The binder covers a largely helical surface of acyl-coenzyme A thioesterase 13 from Aphidomorpha, where aromatic and aliphatic side chains lie among lysines and an arginine, bordered by loops.

Target sequence: MNNVKVLESLNKYISFSVKRNGFDRIFDKVNIISAGNGQCIAELIVDKQHTNGYGTLHGGFTASAIDLFSGLALLTHPSIVKDIDALNSGVSVNINVSYLAAAKIGDEVVINAETLKLGRTLAYLKVSLIKKENNVILAHGTHTKFIAH

The starting design is a 64-residue minibinder that meets this surface with two helices: MTLEELAAELSQVIDDALKIIEAMQSAGRDEFNDDQARRMRKAIHRMHKLLVKILRAAMEEEAQ

Predicted structure:
């Protein structure tokens, strides 16, 4: 779903999230380019602010992105869109991250978040960070969240 | 409400929530007081509700 008002609204919500949590300023240059049906796709160009002391994409950025964008993907799921109250608790049960390759300043990274399965009380979410140039998977995360009524 | 009206309301709710953060920081604090925390939780709940309505409205347009 590439509806301009949807993308503008989601990107404005990200900007608010950045300002609410000063650490999340690292997402100020992330742009959501597609959202809907349990999926959220965003992109950024790696800049110095995103890197660790070795000049590669910081693992903390990656973990935070997995947490944030999997939540946005869940928000777009048709079952959640029909019943907002299912999103209310939002507590993470487990986040698992595998760091598979490095990205460096200038690399374009795609963040692909999707809902794998939406059960009655648990949502199972997946996020991949992918180097756009060659489709190398930089990191892969899974996220299990409570969804309560 | 139209999609544009929903998006405008979301923008307003976000702007109002940012004022709560500004008030906390202007008082030299790094934590919300009880009233600010309650207002922030309500604002975030409203933001999520509006995002869902925006997504629903957009889905209905695509189905046409």
């Amino acid at each position: 779903m590439n509806n301009v008002k949807v993308l503008e609204s989601l990107n404005k919500y990200i900007s608010f999230s950045v300002k609410r949590n000063g650490f999340d300023r690292i997402f100020d240059k992330v742009n959501i380019i597609s959202a809907g049906n349990g999926q959220c796709i965003a992109e950024l160009i790696v800049d110095k602010q995103h890197t660790n002391g070795y000049g590669t994409l910081h693992g903390g950025f990656t973990a935070s992105a997995i947490d944030l964008f999997s939540g946005l993907a869940l928000l777009t799921h048709p079952s959640i869109v029909k019943d907002i109250d299912a999103l209310n608790s939002g507590v993470s049960v487990n986040i698992n991250v595998s760091y598979l390759a490095a990205a460096k300043i200038g690399d374009e990274v795609v963040i692909n978040a999707e809902t794998l399965k939406l059960g009655r009380t648990l949502a199972y979410l997946k996020v991949s960070l992918i180097k756009k140039e060659n489709n190398v998977i930089l990191a892969h995360g899974t996220h299990t969240k409570f969804i309560a009524h | 409400m139209t999609l544009e009206e929903l998006a405008a309301e979301l923008s307003q709710v976000i702007d109002d929530a940012l004022k709560i953060i500004e008030a906390m920081q202007s008082a030299g604090r790094d934590e919300f007081n009880d009233d600010q925390a309650r207002r922030m939780r309500k604002a975030i709940h409203r933001m999520h509700k509006l995002l869902v309505k925006i997504l629903r409205a957009a889905m209905e347009e695509e189905a046409q």

No binding has been measured here, and every structure and outcome is computed. Each candidate makes one substitution in the binder and is compared with the parent sequence, the best design so far, which changes only when a candidate improves on it.

## Candidate 1: Leu10 to Phe

Leu10, on the binder's first helix, rests against target Ser9. In this binder, Leu10 to Phe greatly boosts predicted binding. Phe10 keeps that contact and also reaches target Tyr13, so packing between aromatic rings probably supplies the gain. This candidate becomes the parent sequence.

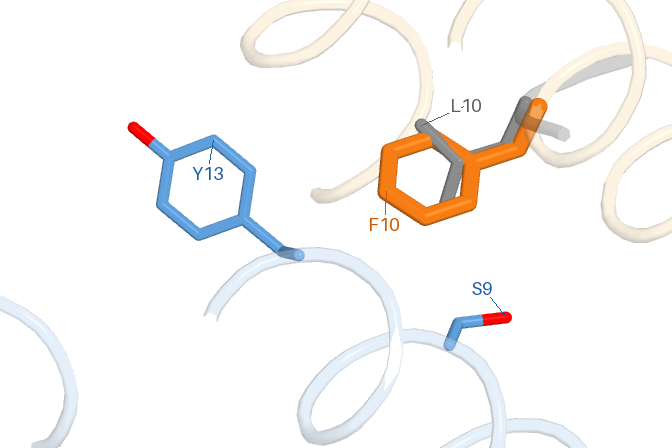
Leu10 to Phe beside target Ser9 and Tyr13, with the old side chain gray, the new one orange and target residues blue. The close-ups each come from a single predicted structure, whose polar contacts are dashed; some don't hold up in repeat predictions, and the text doesn't count them.

## Candidate 2: Met59 to Leu

Met59, late in the second helix, touches Pro78 and Lys82 in a target loop. On this prediction, Met59 to Leu would leave binding about the same. Leucine retains only the proline contact, suggesting that the lysine contact adds little.

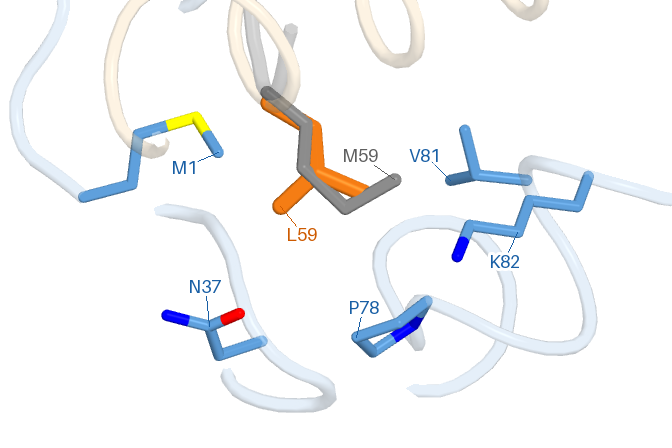
Met59 to Leu near target Pro78, Val81 and Lys82.

## Candidate 3: Glu61 to Met

Glu61, near the binder's C-terminus, only grazes target Asn3. The prediction classes Glu61 to Met as affinity-reducing. Methionine finds no lasting partner, while binder Leu51 loses target Ser9 and Tyr13, and binder Leu55 loses target Val6. The cost may be indirect, through a shift of the second helix.

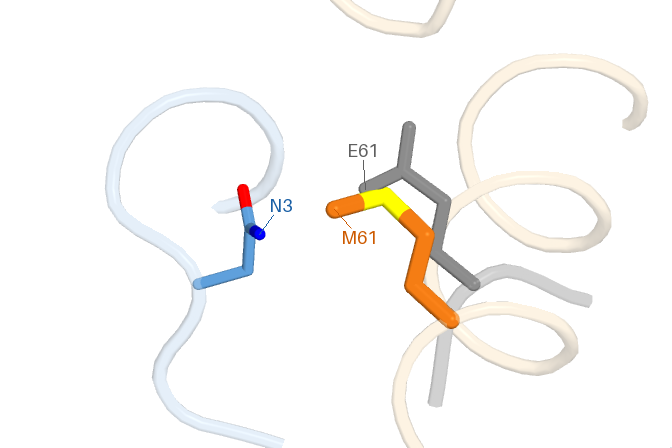
Glu61 to Met near target Asn3.

## Candidate 4: Met47 to Leu

Met47, on the second helix, lies against target Tyr13 and Phe16. Predicted affinity for the Met47 to Leu variant stays about the same. Leucine keeps only Phe16, and binder Asp15 loses its salt bridge to target Lys12. New contacts elsewhere, with target Arg20 and Leu75, may compensate.

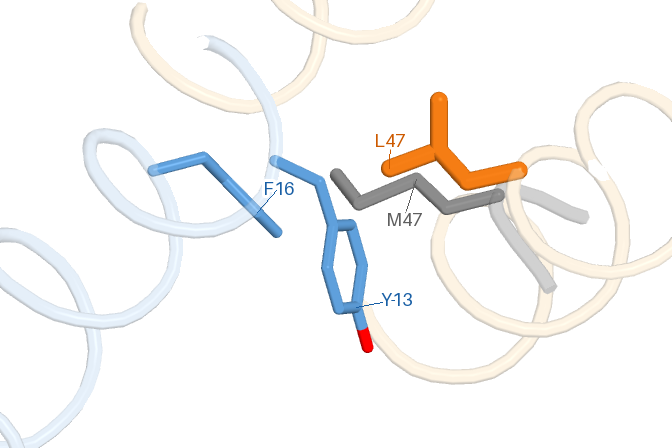
Met47 to Leu beside target Tyr13 and Phe16.

## Candidate 5: Val52 to Ala

Val52, on the second helix, meets Ile84 in a target loop. The modelled interaction between the target and the Val52 to Ala variant is essentially unaffected. Alanine still reaches Ile84, so valine's extra bulk seems dispensable.

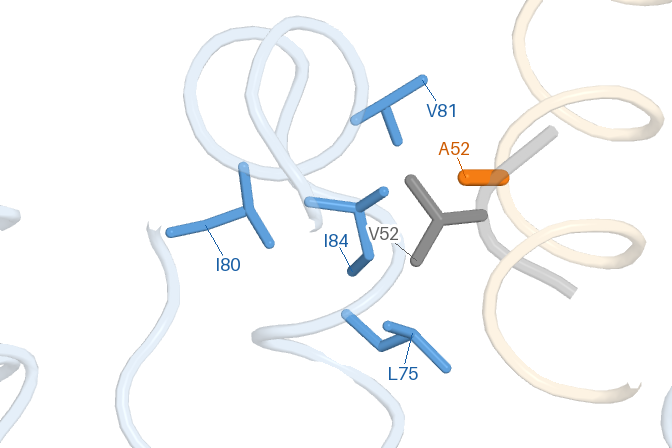
Val52 to Ala among target Leu75, Ile80, Val81 and Ile84.

## Candidate 6: Leu51 to Tyr

Leu51, on the second helix, contacts target Ser9 and Tyr13. With Leu51 to Tyr in place, the binder is predicted to fall far short of the parent sequence. Tyrosine touches target Ser9 and Leu10 but not Tyr13, and binder Leu55 loses target Leu75. The rigid, polar-tipped ring probably fits poorly in a space suited to leucine.

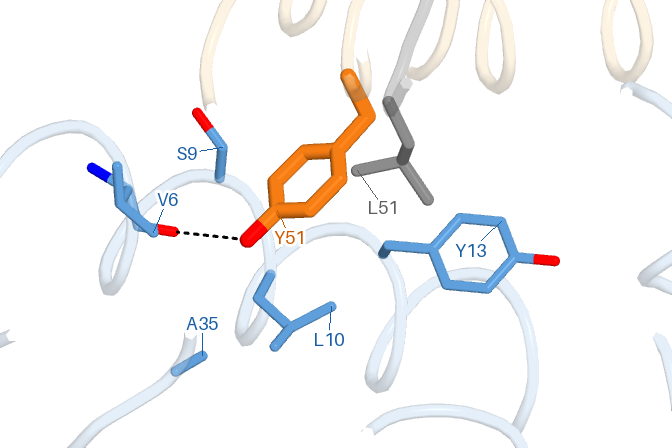
Leu51 to Tyr near target Ser9, Leu10 and Tyr13.

## Candidate 7: Met24 to Val

Met24, on the first helix, makes no consistent contact with the target. In this binder, Met24 to Val reduces predicted binding. Valine makes none either, so contacts do not explain the result. Its lower preference for helices is one possible cause.

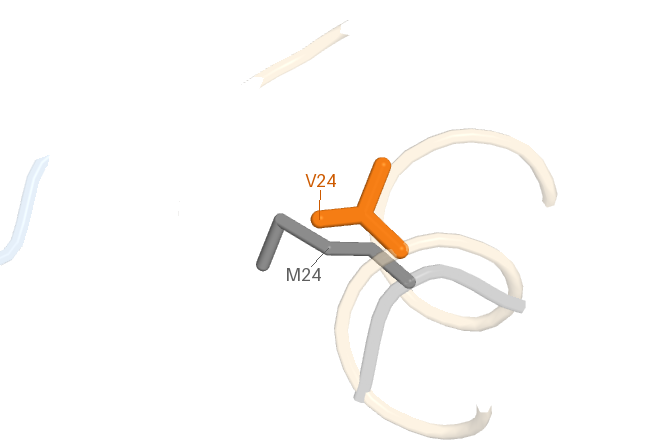
Met24 to Val, with no target residue close enough to draw.

## Candidate 8: Ala58 to Tyr

Ala58, on the second helix, sits against target Asn3. On this prediction, Ala58 to Tyr would make binding much weaker. Tyrosine reaches target Met1, Asn3 and Val6, but binder Leu51 loses target Ser9 and binder Leu55 loses target Val6. The ring may wedge the surfaces apart.

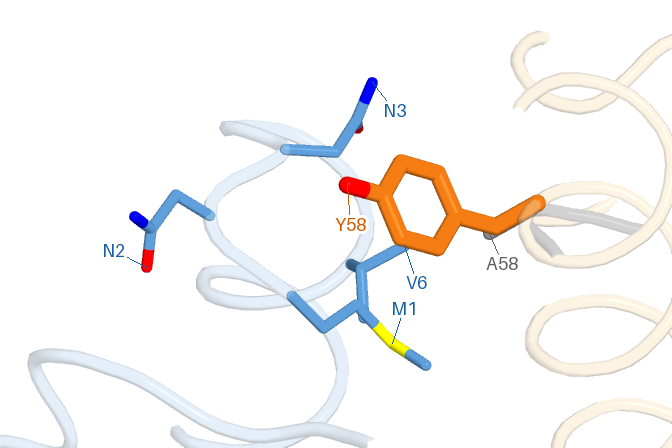
Ala58 to Tyr beside target Met1, Asn2, Asn3 and Val6.

## Candidate 9: Phe10 to Arg

Binder Phe10 spans target Ser9 and Tyr13. The prediction classes Phe10 to Arg as strongly affinity-reducing. The variant cannot be placed reliably on the target, so its contacts are unknown. Arginine plausibly sacrifices ring packing while bringing positive charge to an already basic surface.

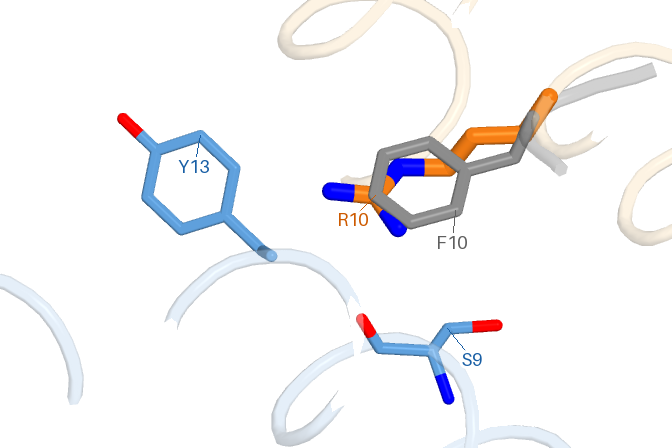
Phe10 to Arg, laid onto the parent sequence's pose, with target Ser9 and Tyr13.

## Candidate 10: Leu55 to Val

Leu55, on the second helix, nestles among target Val6, Leu75, Thr76 and Val81. Predicted affinity for the Leu55 to Val variant goes up. Valine keeps only Thr76 and Val81, while binder Met40 gains target Arg20 and binder Val52 gains target Leu75. The shorter side chain may let this helix settle better, although the first helix loses some contact. Val55 joins Phe10 in the parent sequence.

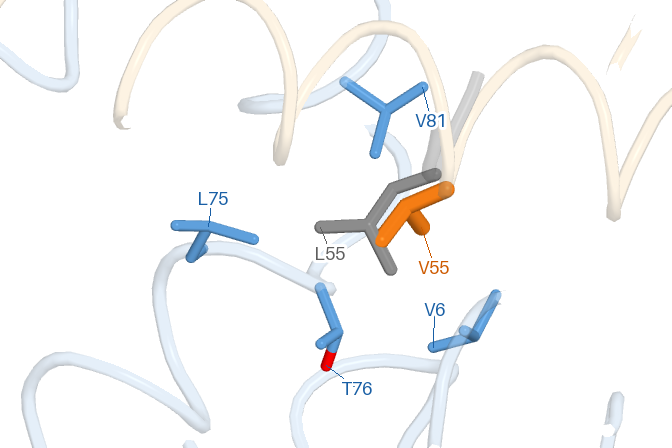
Leu55 to Val among target Val6, Leu75, Thr76 and Val81.

## Candidate 11: Ala58 to Arg

Binder Ala58 still adjoins target Asn3. The modelled interaction between the target and the Ala58 to Arg variant suffers badly. Arginine adds contacts with target Met1 and Val6, as tyrosine does, which suggests that these extra contacts reflect crowding.

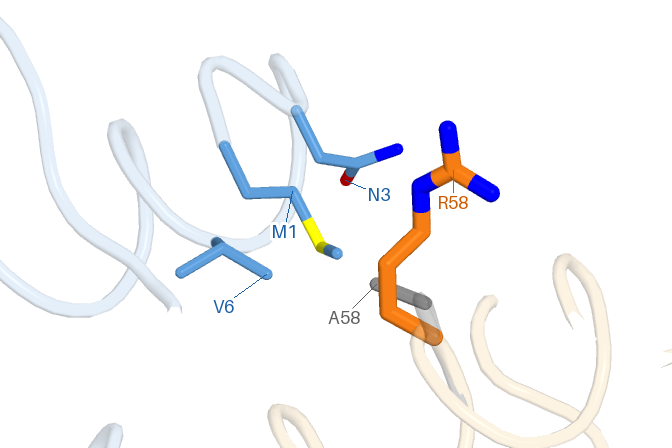
Ala58 to Arg beside target Met1, Asn3 and Val6.

## Candidate 12: Ile21 to Gln

Ile21, on the first helix, leans on target Arg20. With Ile21 to Gln in place, the binder is predicted to roughly match the parent sequence. Glutamine keeps that contact and hydrogen-bonds to the backbone of target Lys19. The bond may only repay the cost of stripping water from the amide.

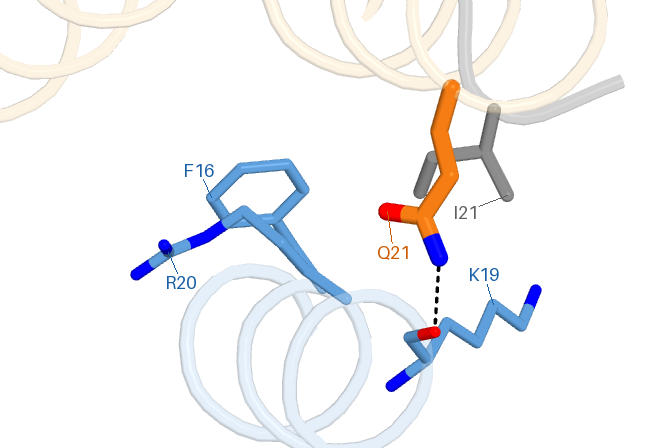
Ile21 to Gln near target Phe16, Lys19 and Arg20.

## Candidate 13: Ala58 to Lys

Binder Ala58 offers target Asn3 just a methyl side chain. In this binder, Ala58 to Lys sharply reduces predicted binding. Lysine touches target Asn3 and Val6. Since uncharged tyrosine also fares poorly, size is a likelier cause than charge.

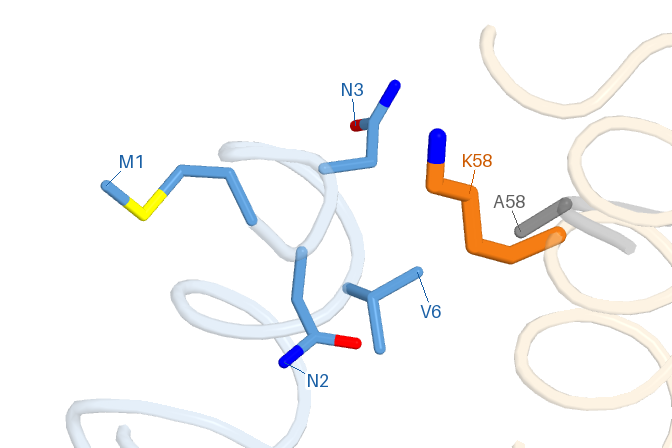
Ala58 to Lys beside target Met1, Asn2, Asn3 and Val6.

## Candidate 14: Ile14 to Val

Ile14, on the first helix, contacts target Lys12 and Phe16. On this prediction, Ile14 to Val would make binding stronger. Valine keeps both partners, and binder Ala7 regains a contact with target Lys5 that is lost in candidate 10. Removing one carbon may let the helix sit closer. Val14 is carried into the parent sequence.

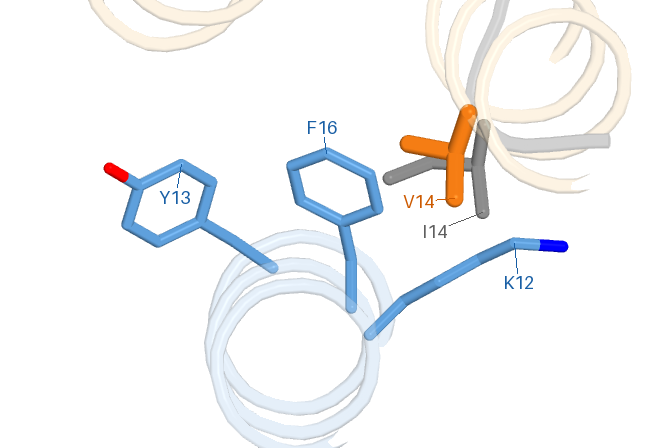
Ile14 to Val beside target Lys12, Tyr13 and Phe16.

## Candidate 15: Ser11 to Ala

Ser11, on the first helix, touches and hydrogen-bonds to target Lys12. The prediction classes Ser11 to Ala as roughly affinity-neutral. Alanine keeps the contact without the bond, and binder Arg56 gains a hydrogen bond to the backbone of target Pro78. The serine bond appears either minor or compensated.

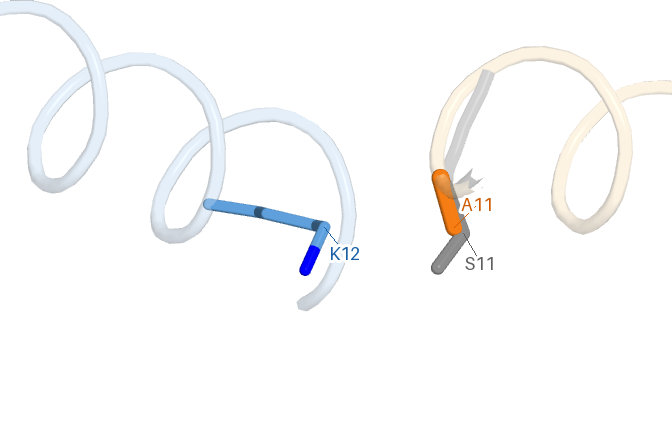
Ser11 to Ala beside target Lys12.

## Candidate 16: Ala58 to Phe

Binder Ala58 again has target Asn3 as its partner. Predicted affinity for the Ala58 to Phe variant goes down steeply. The ring also reaches target Val6, but hydrogen bonds vanish between binder His48 and target Asp85, and between binder Arg56 and the backbone of target Ile80. Even purely nonpolar bulk seems to displace the helix.

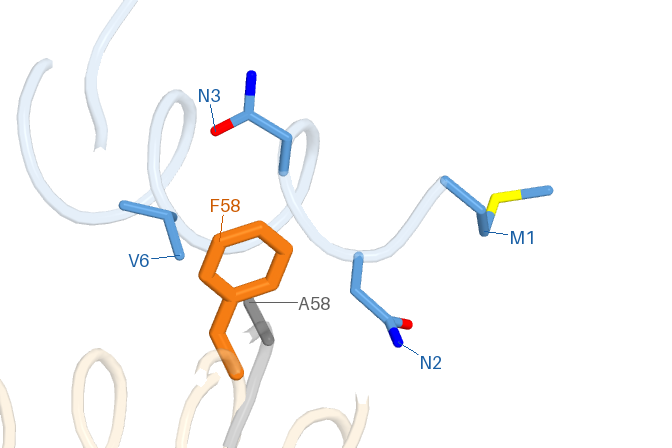
Ala58 to Phe beside target Met1, Asn2, Asn3 and Val6.

## Candidate 17: Ile44 to Asp

Ile44, on the second helix, lies against target Phe16 and Arg20. The modelled interaction between the target and the Ile44 to Asp variant is largely unaffected in strength. Aspartate forms a salt bridge with Arg20 and a hydrogen bond to target Tyr13, while binder His48 loses its bonds to target Tyr13 and Asp85. Gains and losses probably cancel.

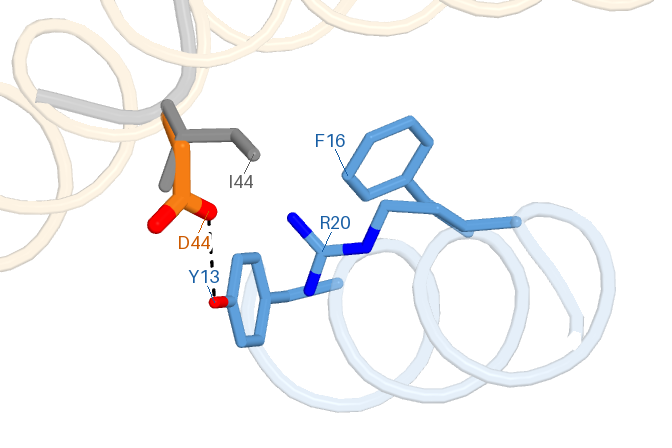
Ile44 to Asp near target Tyr13, Phe16 and Arg20.

## What the target wants from a binder

The best design is candidate 14, which combines Leu10 to Phe, Leu55 to Val and Ile14 to Val and is predicted to bind far better than the start: MTLEELAAEFSQVVDDALKIIEAMQSAGRDEFNDDQARRMRKAIHRMHKLLVKIVRAAMEEEAQ

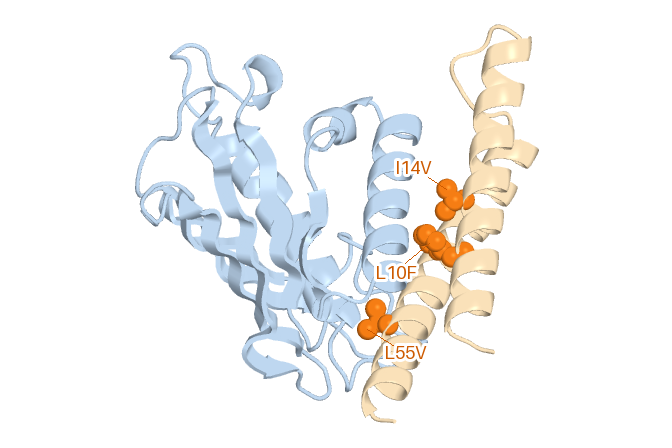
The final complex, with the target pale blue, the binder pale orange and side chains that differ from the start as orange spheres.

The predictions favor a hydrophobic face over target Ser9, Tyr13 and Phe16, with an aromatic ring at binder position 10, a compact valine at 14, methionine or leucine at 47, and leucine at 51. Further along the second helix they favor smaller side chains, valine at 55 and especially alanine at 58.

Binder Ser11 and Asp15 make polar contacts with target Lys12, as does binder His48 with target Tyr13 and Asp85, but these bonds appear exchangeable for other contacts. Binder positions 21 and 44, beside target Arg20, accept either isoleucine or a suitable polar residue.

The predictions argue most strongly against bulk at binder position 58, tyrosine at 51 and arginine at 10. They also disfavor valine at 24 and methionine at 61, although neither has a steady partner on the target.